Substitutions in a nanobody designed against a bacterial carrier domain

The starting design was a nanobody that sat against a largely helical face of a bacterial carrier domain-containing protein, using all three CDR loops. Its structures and all the effects described here came from computation, with nothing measured in the lab.

Target: MNREEVLKQLQSIFRDILKKDNVCIDESSTSKDVDGWDSLTHMQIIAQIEKHFGVRFNFREVIKFKNVGDLCSALLTKME

Starting nanobody: EVQLVESGGGLVQPGGSLRLSCAASGVTGDILIMGWFRQAPGKGREFVATHWIPFGEARTNYADSVKGRFTISRDNAGNSVYLQMNSLRAEDTAVYYCLFRIPVDDTSYDGRNYWGQGTQVTVSS

A model of the two together, with the target as the first chain:
Amino acid sequence: MNREEVLKQLQSIFRDILKKDNVCIDESSTSKDVDGWDSLTHMQIIAQIEKHFGVRFNFREVIKFKNVGDLCSALLTKME
Amino acid sequence: EVQLVESGGGLVQPGGSLRLSCAASGVTGDILIMGWFRQAPGKGREFVATHWIPFGEARTNYADSVKGRFTISRDNAGNSVYLQMNSLRAEDTAVYYCLFRIPVDDTSYDGRNYWGQGTQVTVSS
């Protein structure tokens, strides 16, 4: 799975959890850029990503991410 | 054990200000979310404000009804969270609860919510 494929699947997860079909994400996206991404939906989004990709995150690694691009890189590493 | 102690509630006239404090003890690790919720008589508990760290940079979120009037902040050196409430209105009358969400362990993103006992805020002339 390449980075573009991961981004598309992440976008689907975001749209589903936020209940917004018009959400677009790219590698530079943060919670400031995405309407509806708040403290409550963040927990749901991380949980759904773990379930969808079959991976686990801990808190310390997630808080080191700067944007969705760092999330993509972490997913690609965990799926190797 | 984790214990949260709220303070700063009271009776205030409309247009006045109060500052709520919440101090945590027994916290041995990171805190995912610090926040404030409130419950008016006969209503459910509603969100007021949170401080949290999505990706690397701390963020705050506010309910629309309090934006521009309330400010959440945290103690950089400790496990305390504050709510500065300005331009208070009668509809702000409620019991205010602080919330800390703390990881259950260091290997997961899962967390447990801890609540204070609440502090009464009454806005009345």

Numbering runs sequentially along each chain, not by an antibody scheme. CDR1 lay against the target's Met43, Phe59 and Arg60. CDR2 stretched from target Ser31 and Lys32, across Trp37 to His42, over to Ile63 through Val68, while CDR3 met the target around His42 and Phe59. Every substitution below is in the nanobody, and each variant was compared with the template, meaning the best design at that point.

1. Ser108Tyr/Tyr109Asp changed two CDR3 neighbors. Ser108 only grazed target residues 56 to 59, while Tyr109 hydrogen-bonded to the target's His42 and lay among its Met43, Ile46, Phe59 and Val62. Honestly, the pair looked like a step backward in predicted binding. No reliable docked structure emerged, and the two substitutions could not be judged separately here.

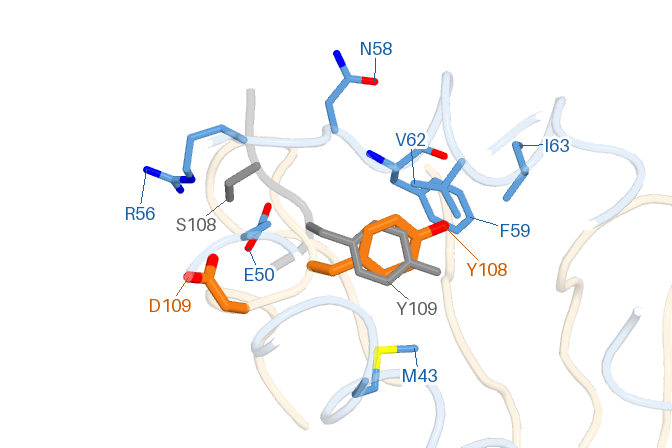
Ser108Tyr/Tyr109Asp laid onto the earlier design's pose near target Met43, Arg56 and Phe59, with old side chains gray, new ones orange and target residues blue. In every panel, a dashed line is a polar contact in that particular model; some don't hold up in repeat predictions, and the text doesn't count them.

2. Trp52Thr replaced a CDR2 ring that rested against target Ser31, Asp38, Ser39 and His42. Introduced into the template, it produced a large loss in predicted binding. The variant could not be placed with confidence, probably because threonine was too small to cover that surface.

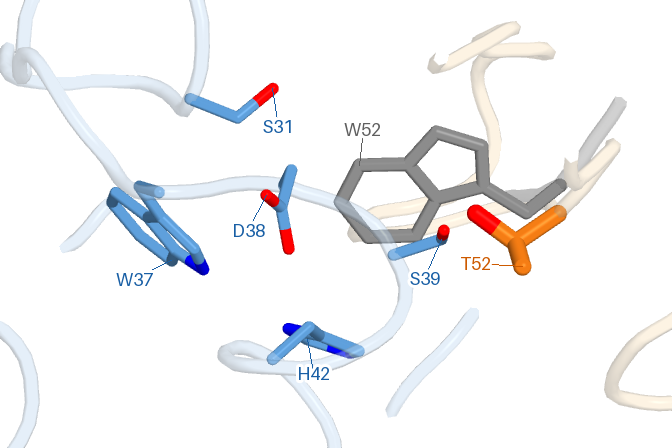
Trp52Thr beside target Trp37, Asp38, Ser39 and His42.

3. Tyr109Asp, alone this time, removed the ring that reached target His42 and the hydrophobic residues beside it. It made the nanobody bind far worse in the model, again with no trustworthy pose. A short, charged side chain was presumably a poor match for this greasy patch, since burying a carboxylate means stripping away its water.

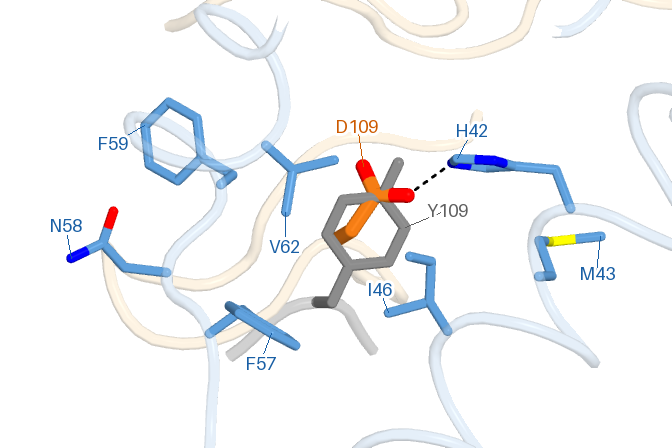
Tyr109Asp with target His42, Met43, Ile46, Phe59 and Val62.

4. Phe55Ile altered a CDR2 residue nestled among target Trp37, His42, Val62, Phe65 through Val68, and Leu71. The mutant looked like a setback for predicted affinity. Isoleucine gained a backbone hydrogen bond to target Ser31 but lost His42, Val62, Lys66 and Val68, and binder Gly56 lost its bond to target Ile63. The smaller, branched side chain apparently underfilled the pocket.

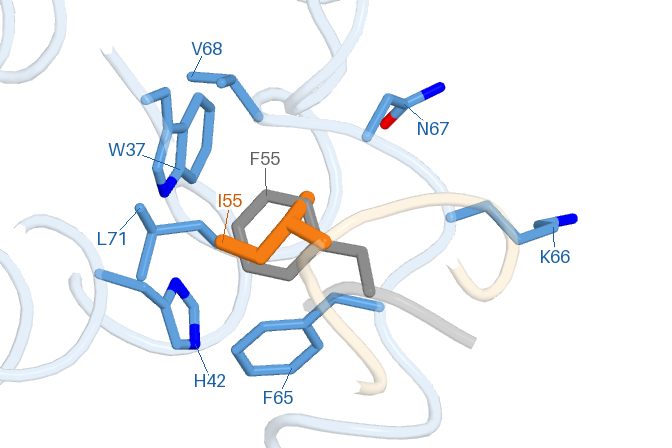
Phe55Ile among target Trp37, His42, Phe65, Val68 and Leu71.

5. Leu32Gln changed a CDR1 residue that leaned on target Phe59. In the template, it produced a gain in computed binding and was carried forward. Glutamine reached target Met43 as well, and new contacts formed from binder Trp52, Ile53 and Asp106 to target Trp37, Phe59 and Asn58, respectively. The longer, neutral side chain may have let the loops seat more closely.

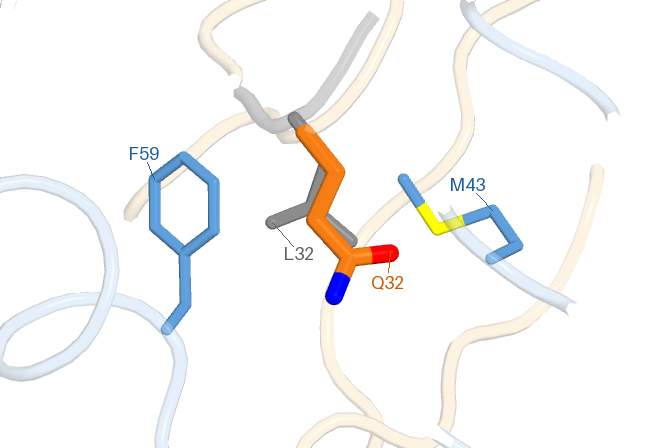
Leu32Gln next to target Met43 and Phe59.

6. Thr50Ile removed a CDR2 hydroxyl that hydrogen-bonded to target Ser39. The nanobody was predicted to bind about the same, so the template stayed. Isoleucine only brushed Ser39, suggesting that the bond had been worth little.

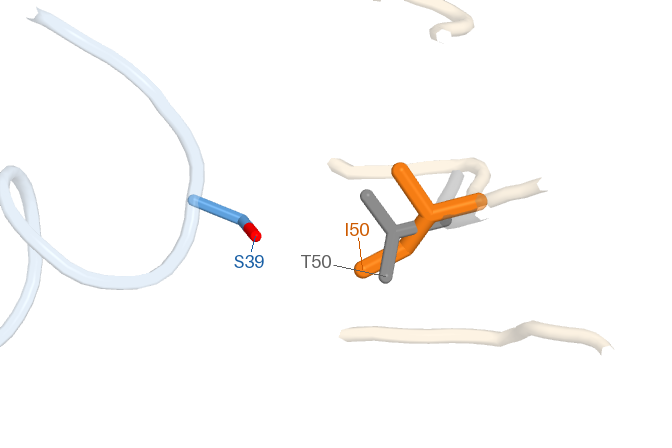
Thr50Ile near target Ser39.

7. Gln32Glu put a charge on the side chain touching target Met43 and Phe59. Frankly, this mutant looked like a step down in the prediction. Glutamate kept Phe59 but lost Met43. As the two side chains are nearly the same shape, the likely problem was a charge beside nonpolar residues.

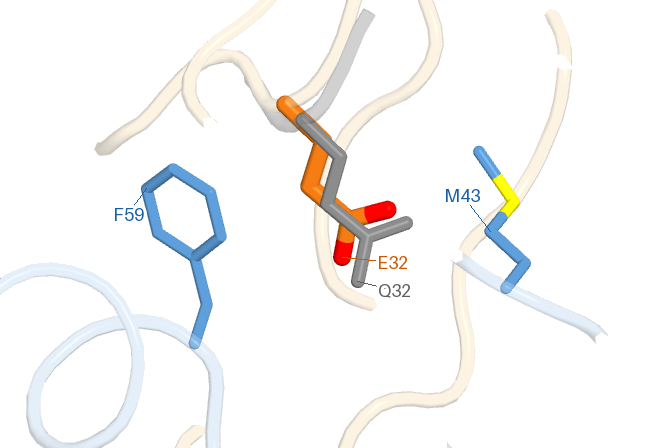
Gln32Glu with target Met43 and Phe59.

8. Trp52Phe shrank the ring that now lay against target Trp37, Asp38, Ser39 and His42. It produced no net change in predicted binding and was not kept. Phenylalanine held all of these except Trp37. Given the threonine result, a flat aromatic face seemed to matter more than the indole itself.

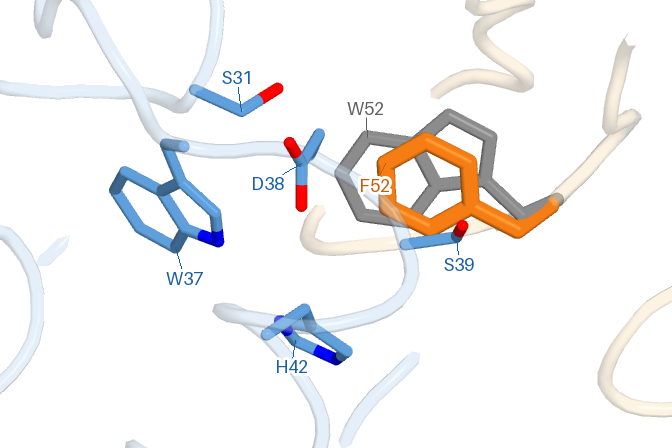
Trp52Phe against target Trp37, Asp38, Ser39 and His42.

9. Gln32Tyr placed a ring where glutamine met target Met43 and Phe59. It made the nanobody bind worse in the model. Tyrosine touched only Phe59, while binder Tyr109 lost target Met43 and binder Asp30 lost its packing against target Arg60. The extra bulk may have nudged these neighbors out of place.

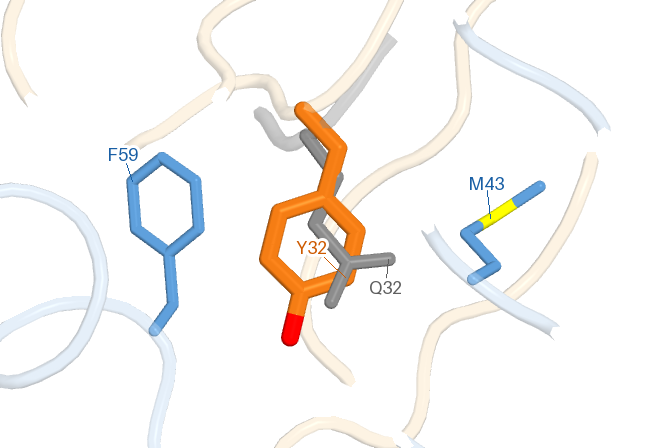
Gln32Tyr beside target Met43 and Phe59.

10. Ile33Phe enlarged a CDR1 residue in contact with target Ser39 and Met43. The mutant looked like a step backward for computed affinity. Phenylalanine made no consistent contact with the target, perhaps because the ring could not fit where isoleucine had.

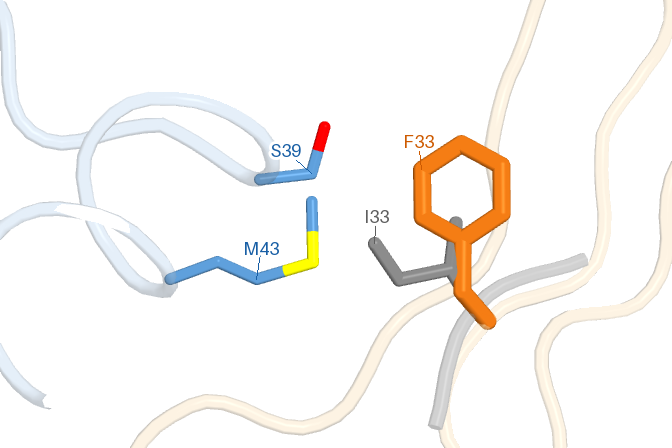
Ile33Phe near target Ser39 and Met43.

11. Gly56Ser added a side chain where the CDR2 backbone hydrogen-bonded to the backbone of target Ile63 and Phe65. It produced a gain in predicted binding and joined the template. Serine kept both bonds and added one from its hydroxyl to the Phe65 backbone, which plausibly secured the loop. Binder Pro54 and Ser108 also gained hydrogen bonds to target His42 and Arg56, respectively, though binder Phe55 lost target Leu71.

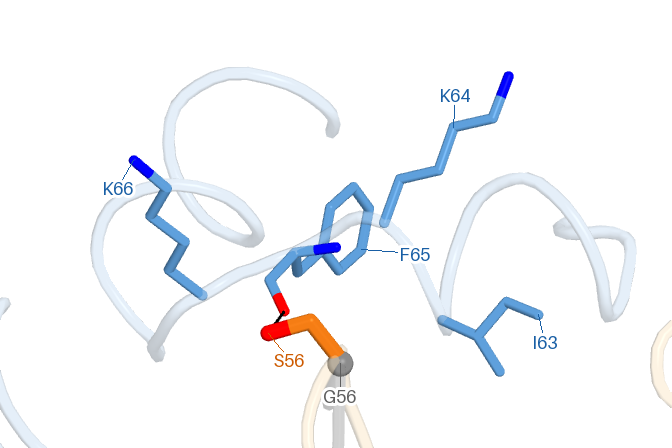
Gly56Ser alongside target Ile63, Lys64, Phe65 and Lys66.

12. Asp106Pro changed a CDR3 residue whose backbone hydrogen-bonded to target Asn58. The nanobody was expected to bind about as before, and the template was unchanged. Proline hardly reached Asn58, and the contacts from binder Asn61 to target Asp38 and from binder Ser108 to target Arg56 disappeared. These were apparently dispensable, or a stiffer loop made up for them.

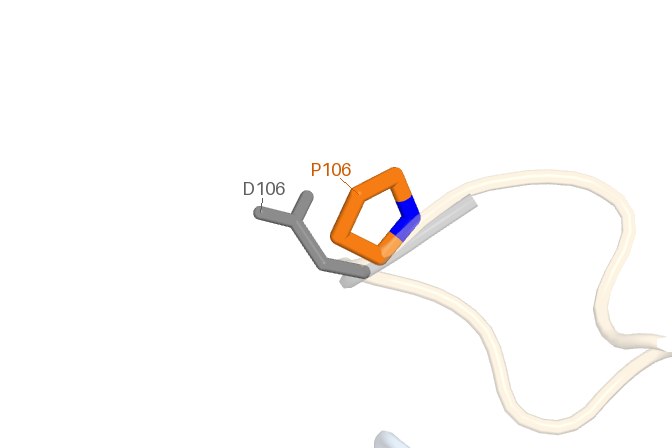
Asp106Pro, with no target residue close enough to be drawn.

13. Arg59Lys swapped a CDR2 residue that hydrogen-bonded to both the side chain and backbone of target Ser31 and lay against target Lys32. Honestly, it looked like a loss in the prediction. Lysine bonded to the backbones of target Ser31 and Trp37, while binder Ser56 lost its hydroxyl bond and binder Ser108 let go of target Arg56. The new bonding pattern may have tugged CDR2 out of position.

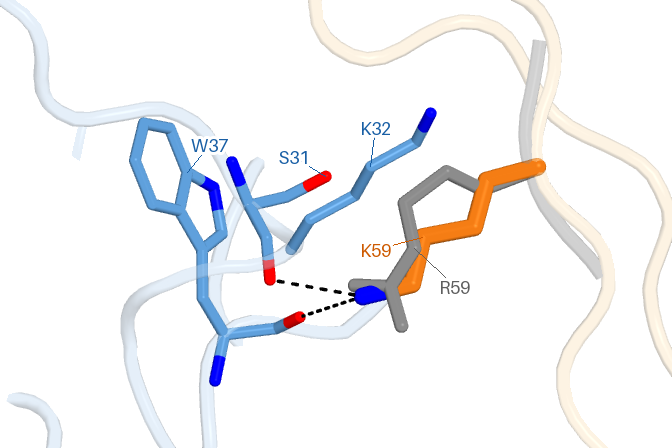
Arg59Lys with target Ser31, Lys32 and Trp37.

14. Arg59Ser cut back that same arginine at target Ser31 and Lys32. It produced no real change in computed binding and was not adopted. Serine scarcely reached either residue, and the binder's Ser108 bond was lost again, but its Ser56 bond survived. Arginine's contacts therefore seemed optional, and lysine had more likely disturbed something than failed to replace them.

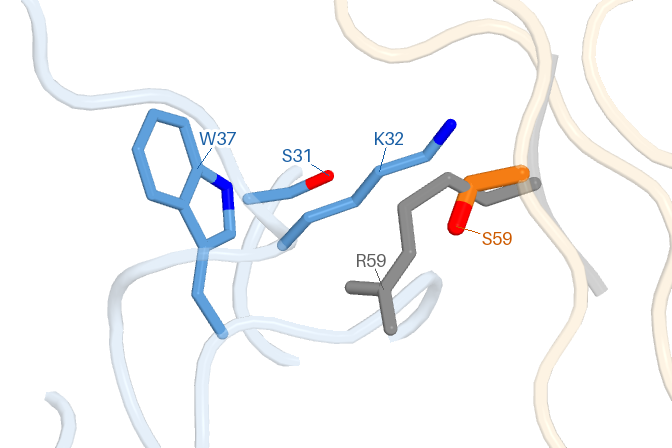
Arg59Ser near target Ser31, Lys32 and Trp37.

15. Pro54Leu replaced a CDR2 proline that touched target Ser31 and made a backbone hydrogen bond to target His42. It made the nanobody bind far worse in the model. Leucine reached target Trp37 but lost the His42 bond. Despite some new contacts nearby, binder Ile53 lost target Phe59, binder Phe55 lost target Val62, and binder Ser56 lost its backbone pairing with target Phe65. Proline had probably been holding the whole turn in shape.

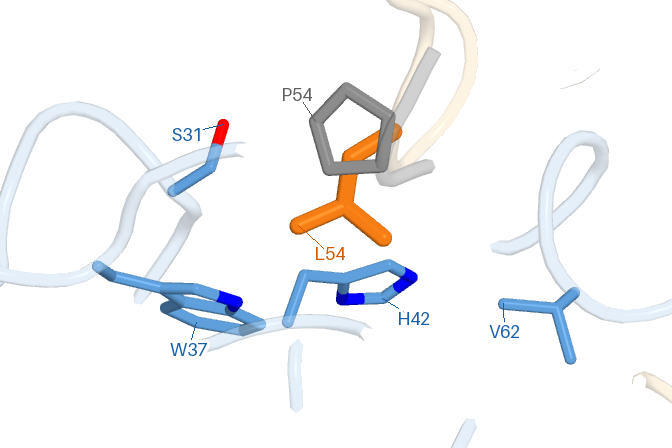
Pro54Leu among target Ser31, Trp37, His42 and Val62.

16. Ser56Asn/Glu57Ile changed both the serine bonded to target Ile63 and Phe65 and a glutamate salt-bridged to target Lys32. The double mutant looked like a step backward in predicted affinity. Asparagine kept the backbone bonds and lay against target Lys64 through Lys66, but lacked the hydroxyl bond, and isoleucine found no lasting partner. Losing either that bond or the salt bridge could have been responsible.

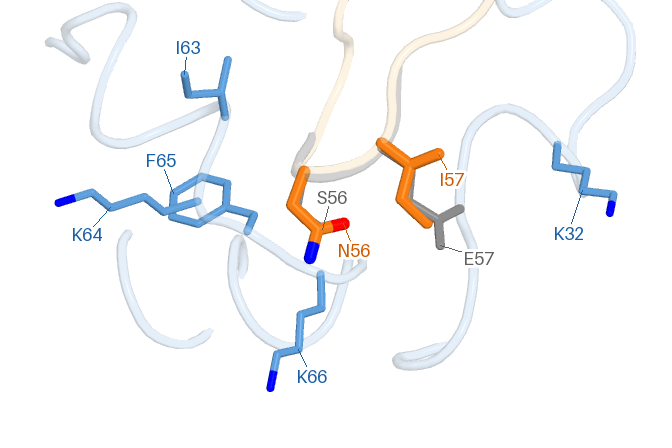
Ser56Asn/Glu57Ile with target Lys32, Ile63, Phe65 and Lys66.

17. Thr50Ile/Asp106Pro combined two earlier substitutions, at residues that hydrogen-bonded to target Ser39 and Asn58, respectively. Introduced into the template, the pair produced a gain in predicted binding, and both were carried forward. Each new residue only skimmed its old partner, and the contacts do not explain the gain. Each had been neutral alone, Thr50Ile on an earlier template, so neither could take the credit.

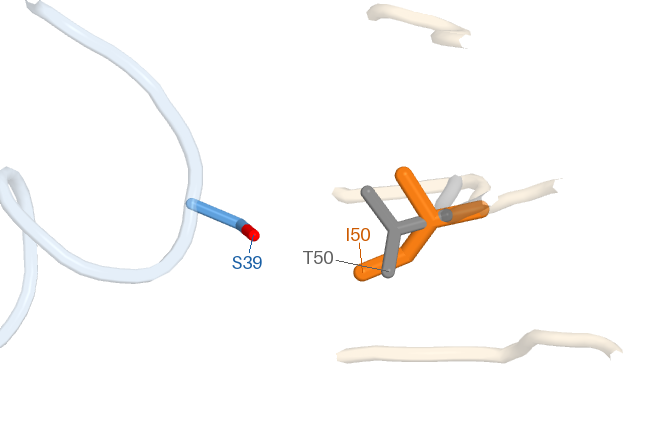
The Thr50Ile half of the pair, near target Ser39.

18. Trp52Ser/Ile53Trp moved the large ring one place along CDR2. Trp52 had covered target Trp37, Asp38, Ser39 and His42, and Ile53 had touched target Phe59 and Ile63. The nanobody was predicted to bind far worse. Serine hydrogen-bonded to Ser39 but gave up the packing, and the new tryptophan hardly met Phe59 or Ile63. This fitted a need for an aromatic at 52, though the substitution at 53 may also have hurt.

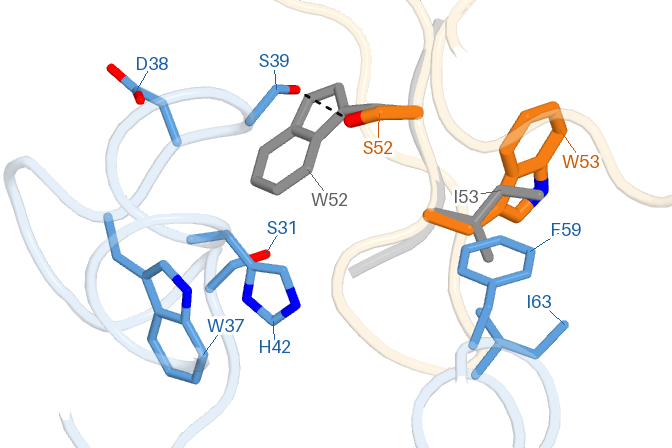
Trp52Ser/Ile53Trp with target Trp37, Ser39, His42, Phe59 and Ile63.

The best design overall was variant 17, carrying Leu32Gln/Thr50Ile/Gly56Ser/Asp106Pro. It had a confidently modelled interface and was predicted to bind far better than the starting design.

Final nanobody: EVQLVESGGGLVQPGGSLRLSCAASGVTGDIQIMGWFRQAPGKGREFVAIHWIPFSEARTNYADSVKGRFTISRDNAGNSVYLQMNSLRAEDTAVYYCLFRIPVDPTSYDGRNYWGQGTQVTVSS

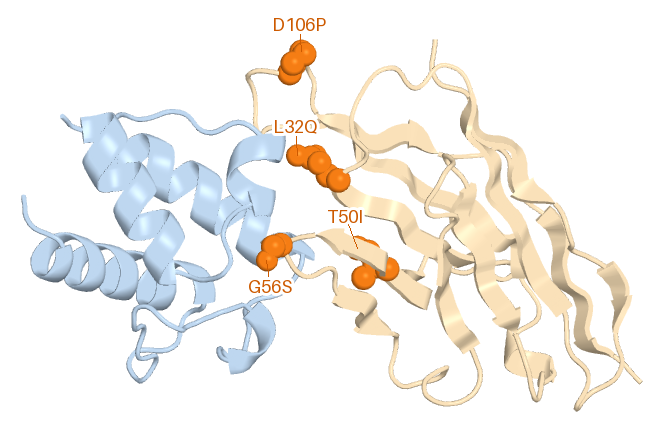
The final complex, with the target pale blue, the nanobody pale orange and the side chains that differ from the start as orange spheres.

The predictions favored an interface carried by three binder aromatics: Tyr109 on the target's His42 and adjoining hydrophobic patch, Phe55 in the pocket around target Trp37 and Phe65, and tryptophan or phenylalanine at 52 over target Asp38 to His42. In support, they favored Pro54 in the CDR2 turn, Ser56 bonded to the target backbone and a compact Ile33 against target Met43. Neutral glutamine did best at binder position 32, although its Met43 contact did not persist in the final model. Ile50 and Pro106 helped as a pair, binder position 59 accepted arginine or serine, and the Glu57 salt bridge was never tested alone. The substitutions to avoid, on these predictions, were small or aliphatic replacements for the three aromatics, a negative charge at 32 or 109, rings at 32 or 33, leucine at 54 and lysine at 59.